# Mutating a nanobody against a BPSL0067 family protein

The starting design is a 124-residue nanobody (VHH) that meets its target, a BPSL0067 family protein from Pseudomonadota, with all three CDR loops. All structures and binding effects here are calculated, and none has been measured.

Target: MRHILANATTYSRKRFPNAKGHTECVEFIRQTLNAPNTAVWREGMKIVKVAPGQTDPVPPGTAIATFVGGRYPQHGSTGKHAAIYLGQDASGIQVMDQWNSQNQVRRRTIYWHPHSGGLSNDANAFSVIEW

Starting nanobody: QVQLQESGGGLVQAGGSLRLSCAASEHNESIFSYGWFRQAPGKEREFVAAIGAFSGSTYYADSVKGRFTISRDNAKRTQYLQMSSLKPEDTAVYYCAALLASLRYGKPAAYAYWGQGTQVTVSS

Predicted starting complex, target first:
């Protein structure tokens, strides 16, 4: 079952730290959607570029993440990220997300053609989170 | 609620240029894009151009490609439609609008906020 955060843009500049005070990306999802441990997360619908004028099958507010083999990575620091999907355009997807150095939730574009490496910056690497 | 106000309409000779402006009353992070539509007497409202509120991606109706340019100044919360090589067929009321949904740039029914319109008249 996919999960949708109502009024996702109202979370701009809010902080969701873990017990150690770190604003990791998954804490935004865990704390706002009461999400279970990430080991339980399963890969849902892949985020794909949709032609202009078509209906986006993924609603605004949907929780999304990067997956490997249908699972959220449990080890390492690269290739994993979680965010709240707002929609897409020709440049990429629009999300609300946080991470430690950003230190708060912000809206950003994750591009179809990323400027730098890493799957967290590649719109093609994301799928809907199911649990 | 976002209020949209168009300006810059008027009478211009064929071949001339005109710049329309649309100011938003406030910044709204839920807006995906801003669009321009136009409506001539006896015709349906038609899509002209759109610009992504965050990404800056631009989209144009085929009838205006190469002649019109949409742009946005985020600091002023204002988008612009630069119209060049104007033709009598461009005569219409031009409306600014704001879209809360992705990908539906050309669909008037998808737009949540509308301005009151500004008249553009192109004489031959």
């Amino acid at each position: 079952m996919r999960h949708i955060l109502a009024n996702a843009t109202t979370y701009s500049r809010k902080r969701f730290p873990n017990a150690k005070g770190h604003t990791e990306c998954v804490e935004f999802i865990r704390q706002t959607l009461n999400a279970p441990n990430t080991a339980v997360w399963r890969e849902g619908m892949k985020i794909v570029k949709v032609a202009p004028g078509q209906t986006d099958p993924v609603p605004p507010g949907t929780a999304i993440a990067t997956f490997v083999g249908g699972r959220y990575p449990q080890h390492g620091s690269t290739g994993k990220h979680a965010a709240i999907y707002l929609g897409q355009d020709a440049s990429g997807i629009q999300v609300m997300d946080q991470w430690n150095s950003q230190n708060q939730v912000r809206r950003r574009t994750i591009y179809w053609h990323p400027h730098s490496g890493g799957l967290s910056n590649d719109a093609n690497a994301f799928s809907v989170i199911e649990w | 609620q976002v209020q949209l106000q168009e300006s810059g309409g008027g009478l211009v000779q064929a071949g001339g240029s005109l710049r329309l402006s649309c100011a938003a009353s406030e910044h709204n992070e839920s807006i995906f894009s801003y669009g321009w539509f136009r409506q001539a007497p006896g015709k349906e409202r038609e899509f002209v151009a759109a610009i992504g509120a965050f990404s800056g991606s631009t989209y144009y109706a085929d009838s205006v490609k190469g002649r019109f340019t949409i742009s946005r100044d985020n600091a002023k919360r204002t988008q612009y439609l630069q119209m060049s090589s104007l033709k009598p067929e461009d005569t219409a009321v031009y409306y600014c609008a704001a879209l809360l949904a992705s990908l539906r740039y050309g669909k008037p029914a998808a737009y949540a906020y509308w301005g009151q319109g500004t008249q553009v008249t192109v004489s031959s």

Numbering runs sequentially along each chain rather than following an antibody scheme. CDR1 reaches the target's Thr9, Ser12 and Arg107, and lays its Phe32 across the strand residues Leu86, Gly87 and Gln94. CDR2 rests against target Arg107 and hydrogen-bonds to the Asp89–Ser91 turn. CDR3 covers target Gly87, Gln88 and the Val50–Asp56 loop.

Each mutant is made from, and compared with, the best design so far, called the parent.

## 1. Binder positions 32 and 103

With leucine in place of Phe32 and isoleucine in place of Leu103, predicted affinity is much lower. In the parent, Phe32 covers target Leu86, Gly87 and Gln94, while Leu103 nestles against target Val50, Asp56 and Gln88. The mutant cannot be placed reliably, and either mutation could be responsible.

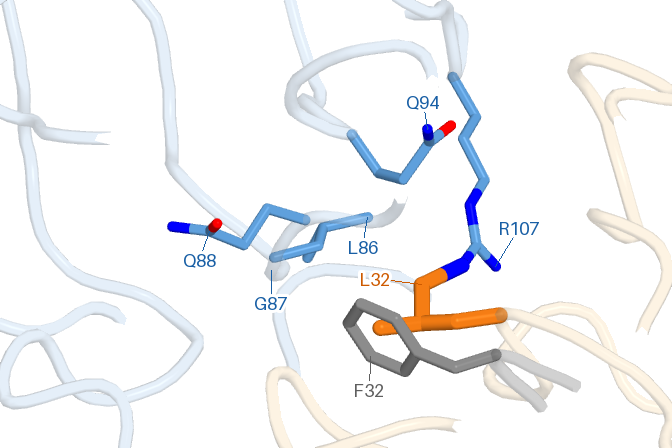
Leucine in place of Phe32 near target Gly87 and Gln94, with the old side chain gray, the new one orange and target residues blue. In every panel, a dashed line is a polar contact in that particular model; the text follows the consensus of the predictions, so the two can differ.

## 2. Binder position 30

Aspartate in place of Ser30 leaves predicted binding essentially unchanged. Both side chains hydrogen-bond to target Thr9, so the added charge seems tolerated. The parent stays.

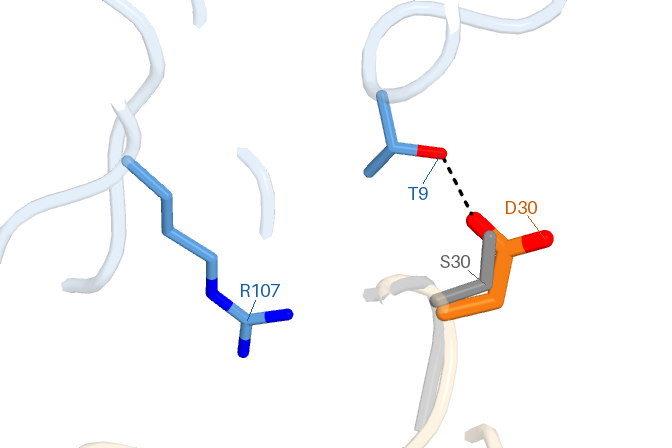
Aspartate in place of Ser30, with target Thr9 and Arg107.

## 3. Binder position 55

Asparagine in place of Ser55 sharply reduces predicted binding. The serine hydroxyl hydrogen-bonds to target Asp89. An amide can also donate hydrogen bonds but may be too bulky here, although the mutant's position is too uncertain to check.

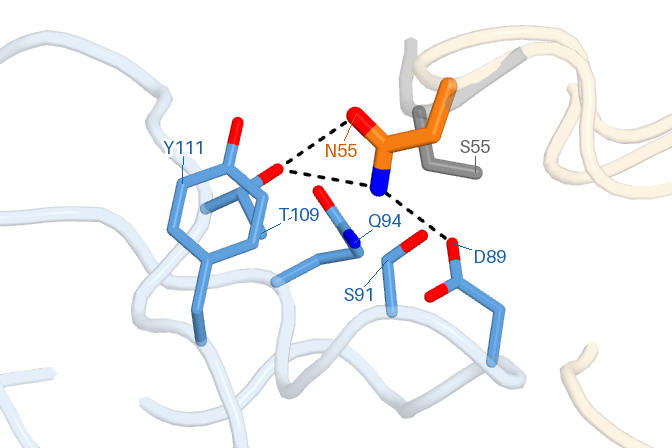
Asparagine in place of Ser55, with target Asp89, Ser91 and Gln94.

## 4. Binder positions 29 and 104

Arginine in place of Glu29, together with lysine in place of Arg104, gives about the same predicted affinity. Arg29 keeps the backbone hydrogen bond to target Arg107, but trades the one to Ser12 for simple contact and approaches the like-charged Arg13. Lys104 hydrogen-bonds to the backbone of target Gly53, whereas Arg104 only grazes Thr55. A loss and a gain may cancel, and neither mutation is kept.

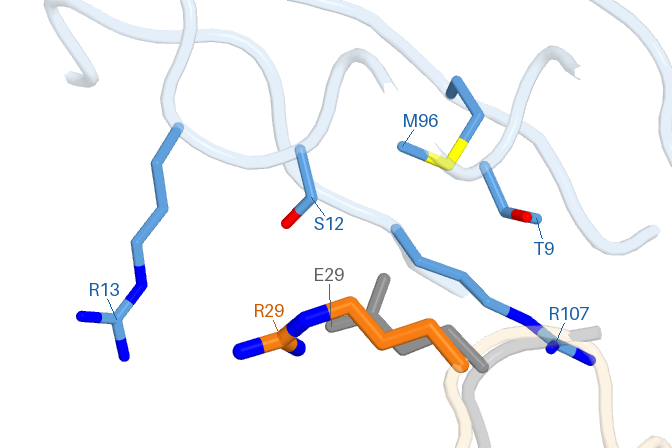
Arginine in place of Glu29, with target Ser12, Arg13 and Arg107.

## 5. Binder position 102

For asparagine in place of Ser102, predicted affinity is far lower. The serine lies against target Gly87 and Gln88 and hydrogen-bonds to the latter's backbone. No dependable arrangement emerges for the mutant, perhaps because such a close approach leaves room only for a small side chain.

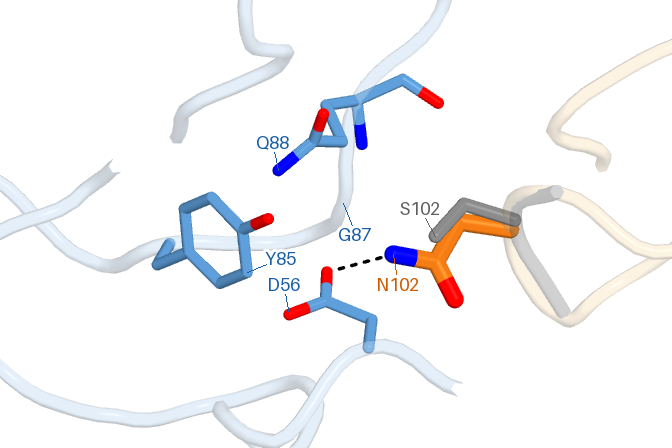
Asparagine in place of Ser102, with target Gly87 and Gln88.

## 6. Binder positions 59 and 105

This mutant has glutamine in place of Tyr59 and arginine in place of Tyr105, and predicted binding is greatly reduced. Tyr59 hydrogen-bonds to the backbone of target Ala90, and Tyr105 leans on Pro52, a common pairing of aromatic ring and proline. Flexible replacements may serve less well, but the mutant's placement is unresolved and the effects cannot be separated.

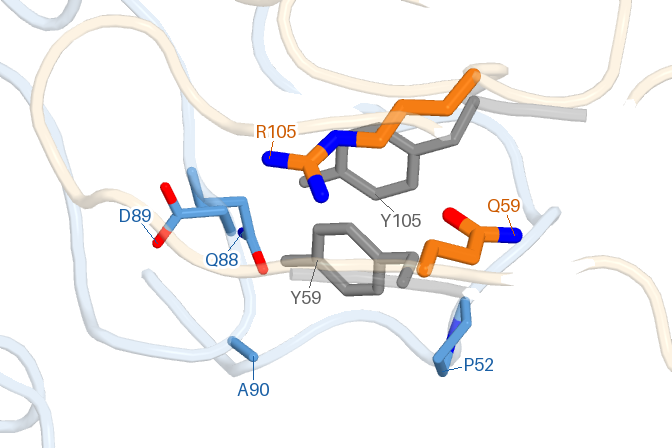
Glutamine in place of Tyr59 and arginine in place of Tyr105, with target Ala90 and Pro52.

## 7. Binder positions 54 and 103

Leucine in place of Phe54 plus aspartate in place of Leu103 makes predicted affinity much lower. The pair removes the ring lying against target Arg107 and puts a negative charge where leucine meets target Val50 and the acidic Asp56. Either could hurt, and there is no trustworthy model of the complex to decide between them.

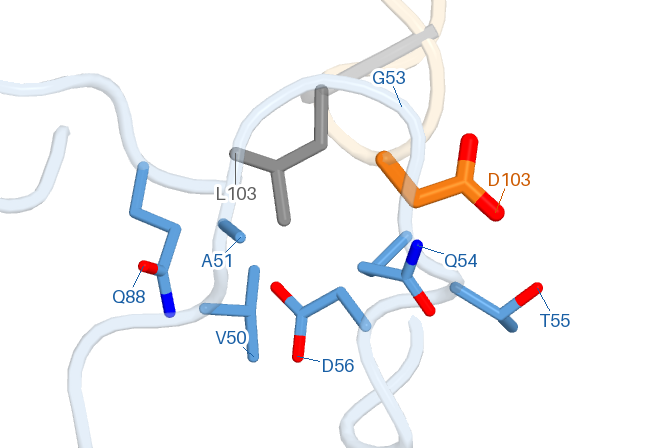
Aspartate in place of Leu103, with target Val50, Asp56 and Gln88.

## 8. Binder position 103

With tyrosine in place of Leu103, predicted binding is heavily reduced. Besides its side-chain contacts, the leucine forms a backbone-to-backbone hydrogen bond with target Gly53. A large ring might force these loops apart, though the mutant's contacts cannot be read with confidence.

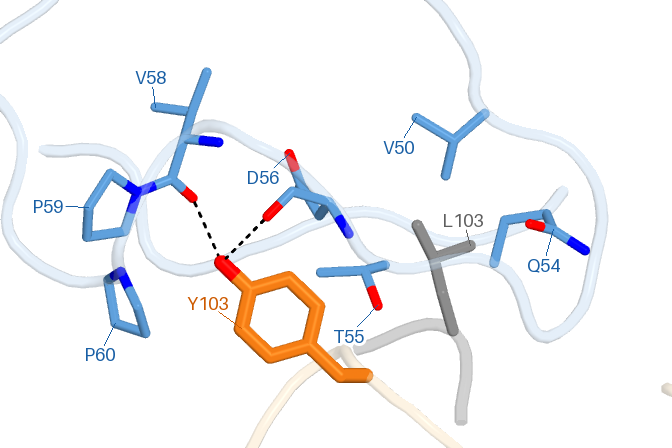
Tyrosine in place of Leu103, with target Val50, Thr55 and Asp56.

## 9. Binder position 31

Glutamine in place of Ile31 lowers predicted affinity drastically and leaves the binder without a well-defined position. Isoleucine only brushes target Arg107, so its contacts don't explain this. It may help hold CDR1 in shape.

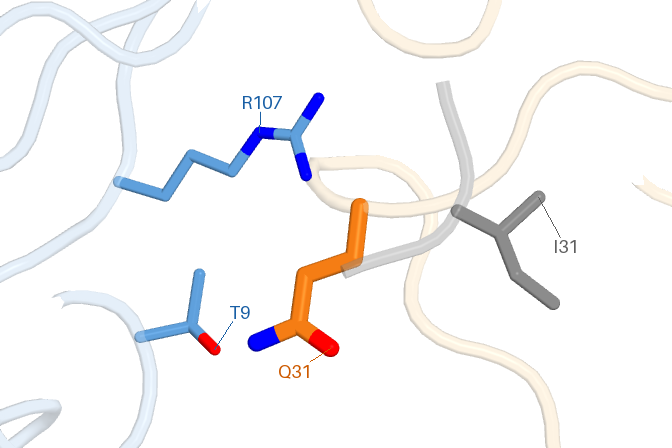
Glutamine in place of Ile31 near target Thr9 and Arg107, with the mutant laid onto the parent's pose.

## 10. Binder position 103

Predicted affinity is far lower with threonine in place of Leu103. Shorter and more polar, threonine probably cannot fill the space between target Val50, Asp56 and Gln88, though the mutant's placement is uncertain. Taken with the isoleucine, aspartate and tyrosine mutants, this suggests that leucine's shape and nonpolar character both matter.

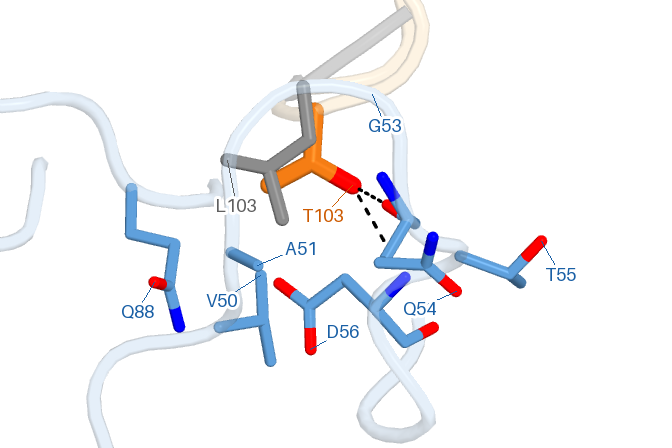
Threonine in place of Leu103, with target Val50, Asp56 and Gln88.

## 11. Binder positions 30 and 57

Combining aspartate in place of Ser30 with valine in place of Ser57 improves predicted binding. Asp30 keeps the hydrogen bond to target Thr9, while Val57 gives up serine's bond to target Ser91 and lightly touches Asp89, Ala90 and Ser91.

The interface also shifts. Binder Phe32 gains target Gln88 but loses Leu86, binder Phe54 reaches target Arg108, and binder Glu29 loses its bond to target Ser12. Since Asp30 alone was neutral, valine is the likelier cause, possibly through this reseating. Both mutations enter the new parent.

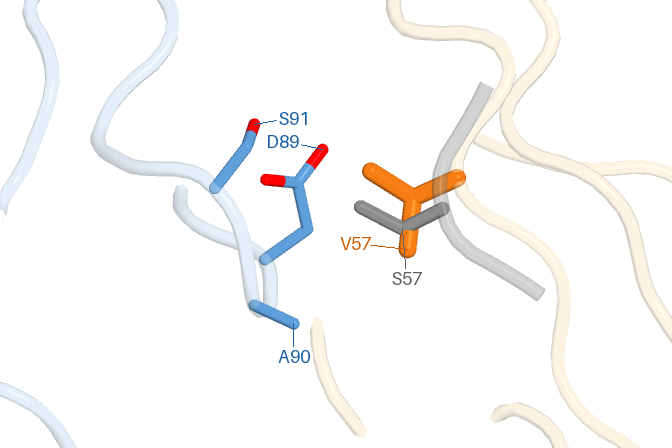
Valine in place of Ser57, with target Asp89, Ala90 and Ser91.

## 12. Binder position 32

Tryptophan in place of Phe32 gives higher predicted affinity. The larger ring keeps target Gly87, Gln88 and Gln94 and recovers Leu86. Glycine has no side chain, so this stretch of strand plausibly offers a flat bed for a broad ring.

Elsewhere, binder Phe54 adds target Gln94, binder Arg104 hydrogen-bonds to the backbone of target Gly53, and binder Glu29 slips off target Thr9. Trp32 is carried forward.

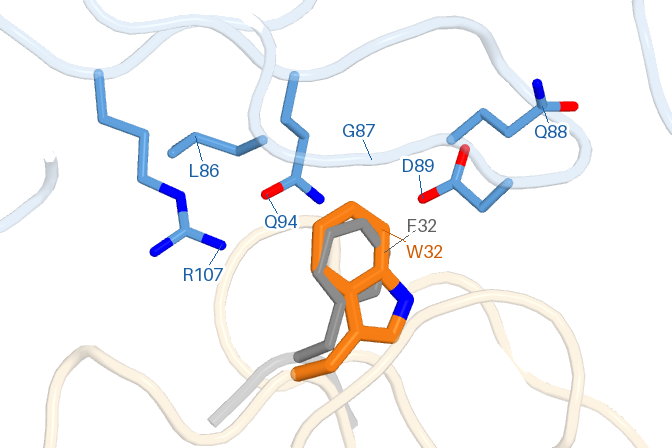
Tryptophan in place of Phe32, with target Leu86, Gly87, Gln88 and Gln94.

## 13. Binder position 59

With arginine in place of Tyr59, predicted binding is strongly reduced. The hydrogen bond to the backbone of target Ala90 disappears, and arginine merely skims Ala90 and Pro52. Binder Arg104 also loses its bond to target Gly53. Tyrosine's rigid ring probably positions its hydroxyl in a way that flexible arginine, or the earlier glutamine, cannot copy.

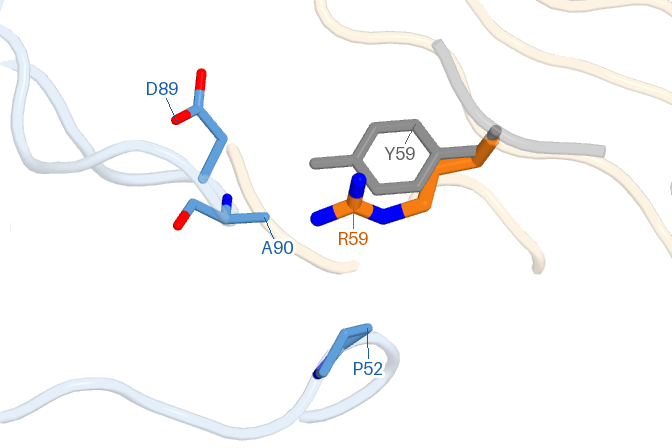
Arginine in place of Tyr59, with target Pro52 and Ala90.

## 14. Binder position 107

Glutamate in place of the binder's Lys107 makes no real difference to predicted affinity. Either residue only just reaches target Gly53, which may be why reversing the charge matters so little. Binder Arg104 gains a hydrogen bond to target Thr55, but the parent stays.

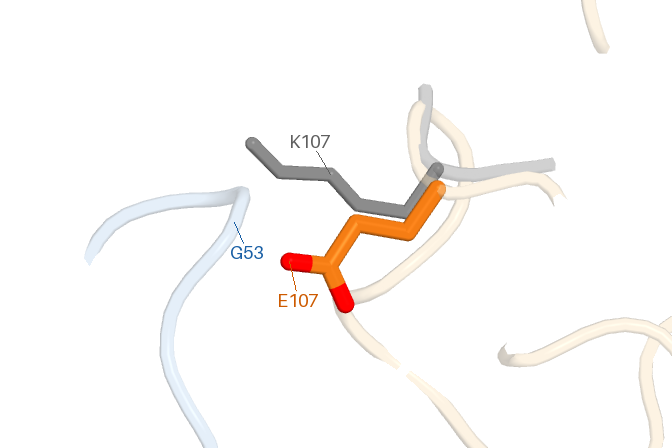
Glutamate in place of binder Lys107, with target Gly53.

## 15. Binder position 57

Serine in place of Val57 restores the original residue, and predicted affinity is much lower. The hydrogen bond to target Ser91 returns at the cost of valine's contact with Asp89, which is snug in this parent. That supports valine's role in mutant 11. An exposed hydrogen bond may be worth less than close packing because water competes for it.

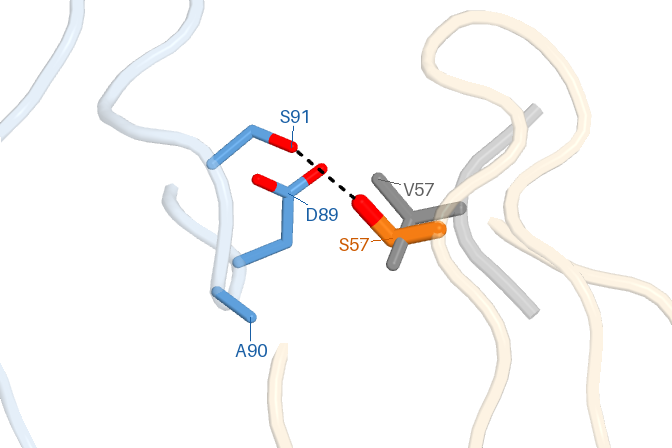
Serine in place of Val57, with target Asp89, Ala90 and Ser91.

## 16. Binder position 54

On its own, leucine in place of Phe54 greatly reduces predicted binding. Leucine retains target Gln94 and Arg107 but misses Arg108. Binder Val57 gains contact with target Ser91, while binder Arg104 loses its bond to target Gly53. The ring likely provides reach and a flat face suited to arginine, so its loss could also have hurt mutant 7.

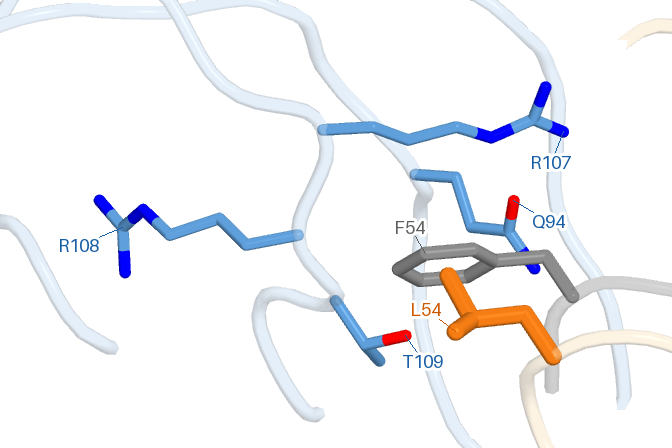
Leucine in place of Phe54, with target Gln94, Arg107 and Arg108.

## 17. Binder position 32

Predicted affinity is far lower for leucine in place of Trp32. Tryptophan spans target Leu86, Gly87, Gln88 and Gln94, whereas the mutant finds no convincing fit. The order of tryptophan, then phenylalanine, then apparently leucine suggests that this patch rewards aromatic area.

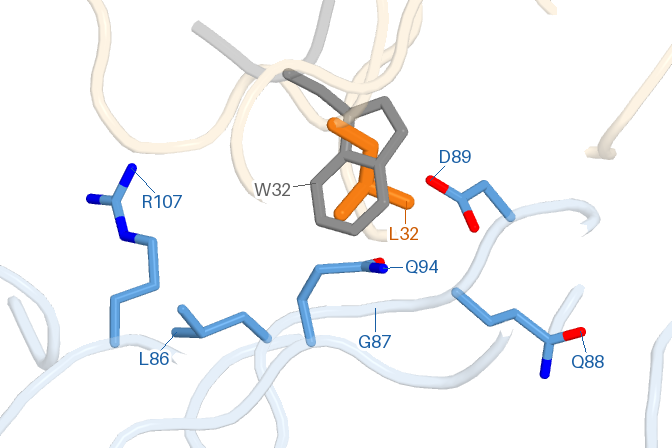
Leucine in place of Trp32, with target Leu86, Gly87, Gln88 and Gln94.

## 18. Binder position 104

Lysine in place of Arg104 improves predicted binding. It keeps the hydrogen bond to the backbone of target Gly53, settles against that residue and also hydrogen-bonds to Thr55. Its compact tip may fit the loop more closely than arginine's broad one. In mutant 4, Arg29 or the different parent may have masked this benefit. Lys104 is kept.

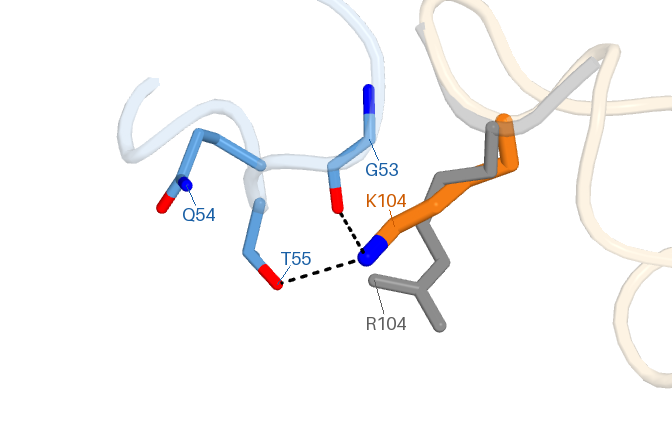
Lysine in place of Arg104, with target Gly53, Gln54 and Thr55.

## The resulting design and what the target wants

Mutant 18 is the best overall, differing from the start by Asp30, Trp32, Val57 and Lys104. Its predicted affinity is much higher than the starting design's, although the modelled interface is only moderately confident.

Final nanobody: QVQLQESGGGLVQAGGSLRLSCAASEHNEDIWSYGWFRQAPGKEREFVAAIGAFSGVTYYADSVKGRFTISRDNAKRTQYLQMSSLKPEDTAVYYCAALLASLKYGKPAAYAYWGQGTQVTVSS

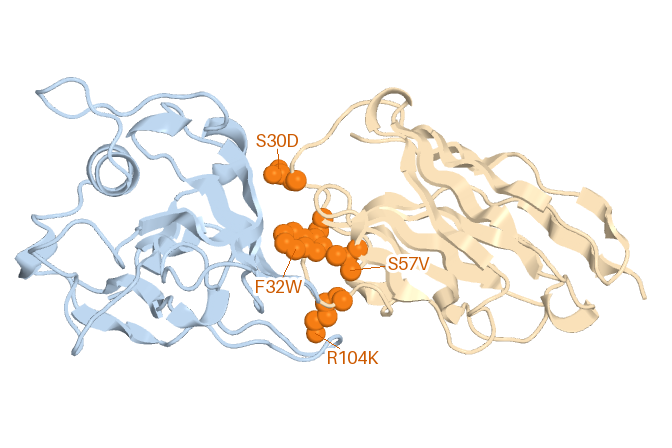
The final complex, with the target pale blue, the binder pale orange and side chains that differ from the start as orange spheres.

The predictions favor aromatic cover over the target's strands: tryptophan at binder position 32 across Leu86–Gln88 and Gln94, and phenylalanine at 54 against Gln94, Arg107 and Arg108. Around the target's Asp89–Ser91 turn, they favor serine at binder position 55, valine at 57 and tyrosine at 59.

In CDR3, they favor a small serine at 102 against the target strand, leucine at 103 beside target Val50, and lysine at 104 for target Gly53 and Thr55. Binder Tyr105 on target Pro52 is sensible to keep, though never tested alone. Binder positions 30 and 107 appear tolerant.

The changes to avoid, by these predictions, are leucine for the rings at 32 or 54, enlarging the serines at 55 or 102, reverting Val57, and replacing Tyr59 or Leu103. Ile31 also seems worth preserving despite its slight contact with the target.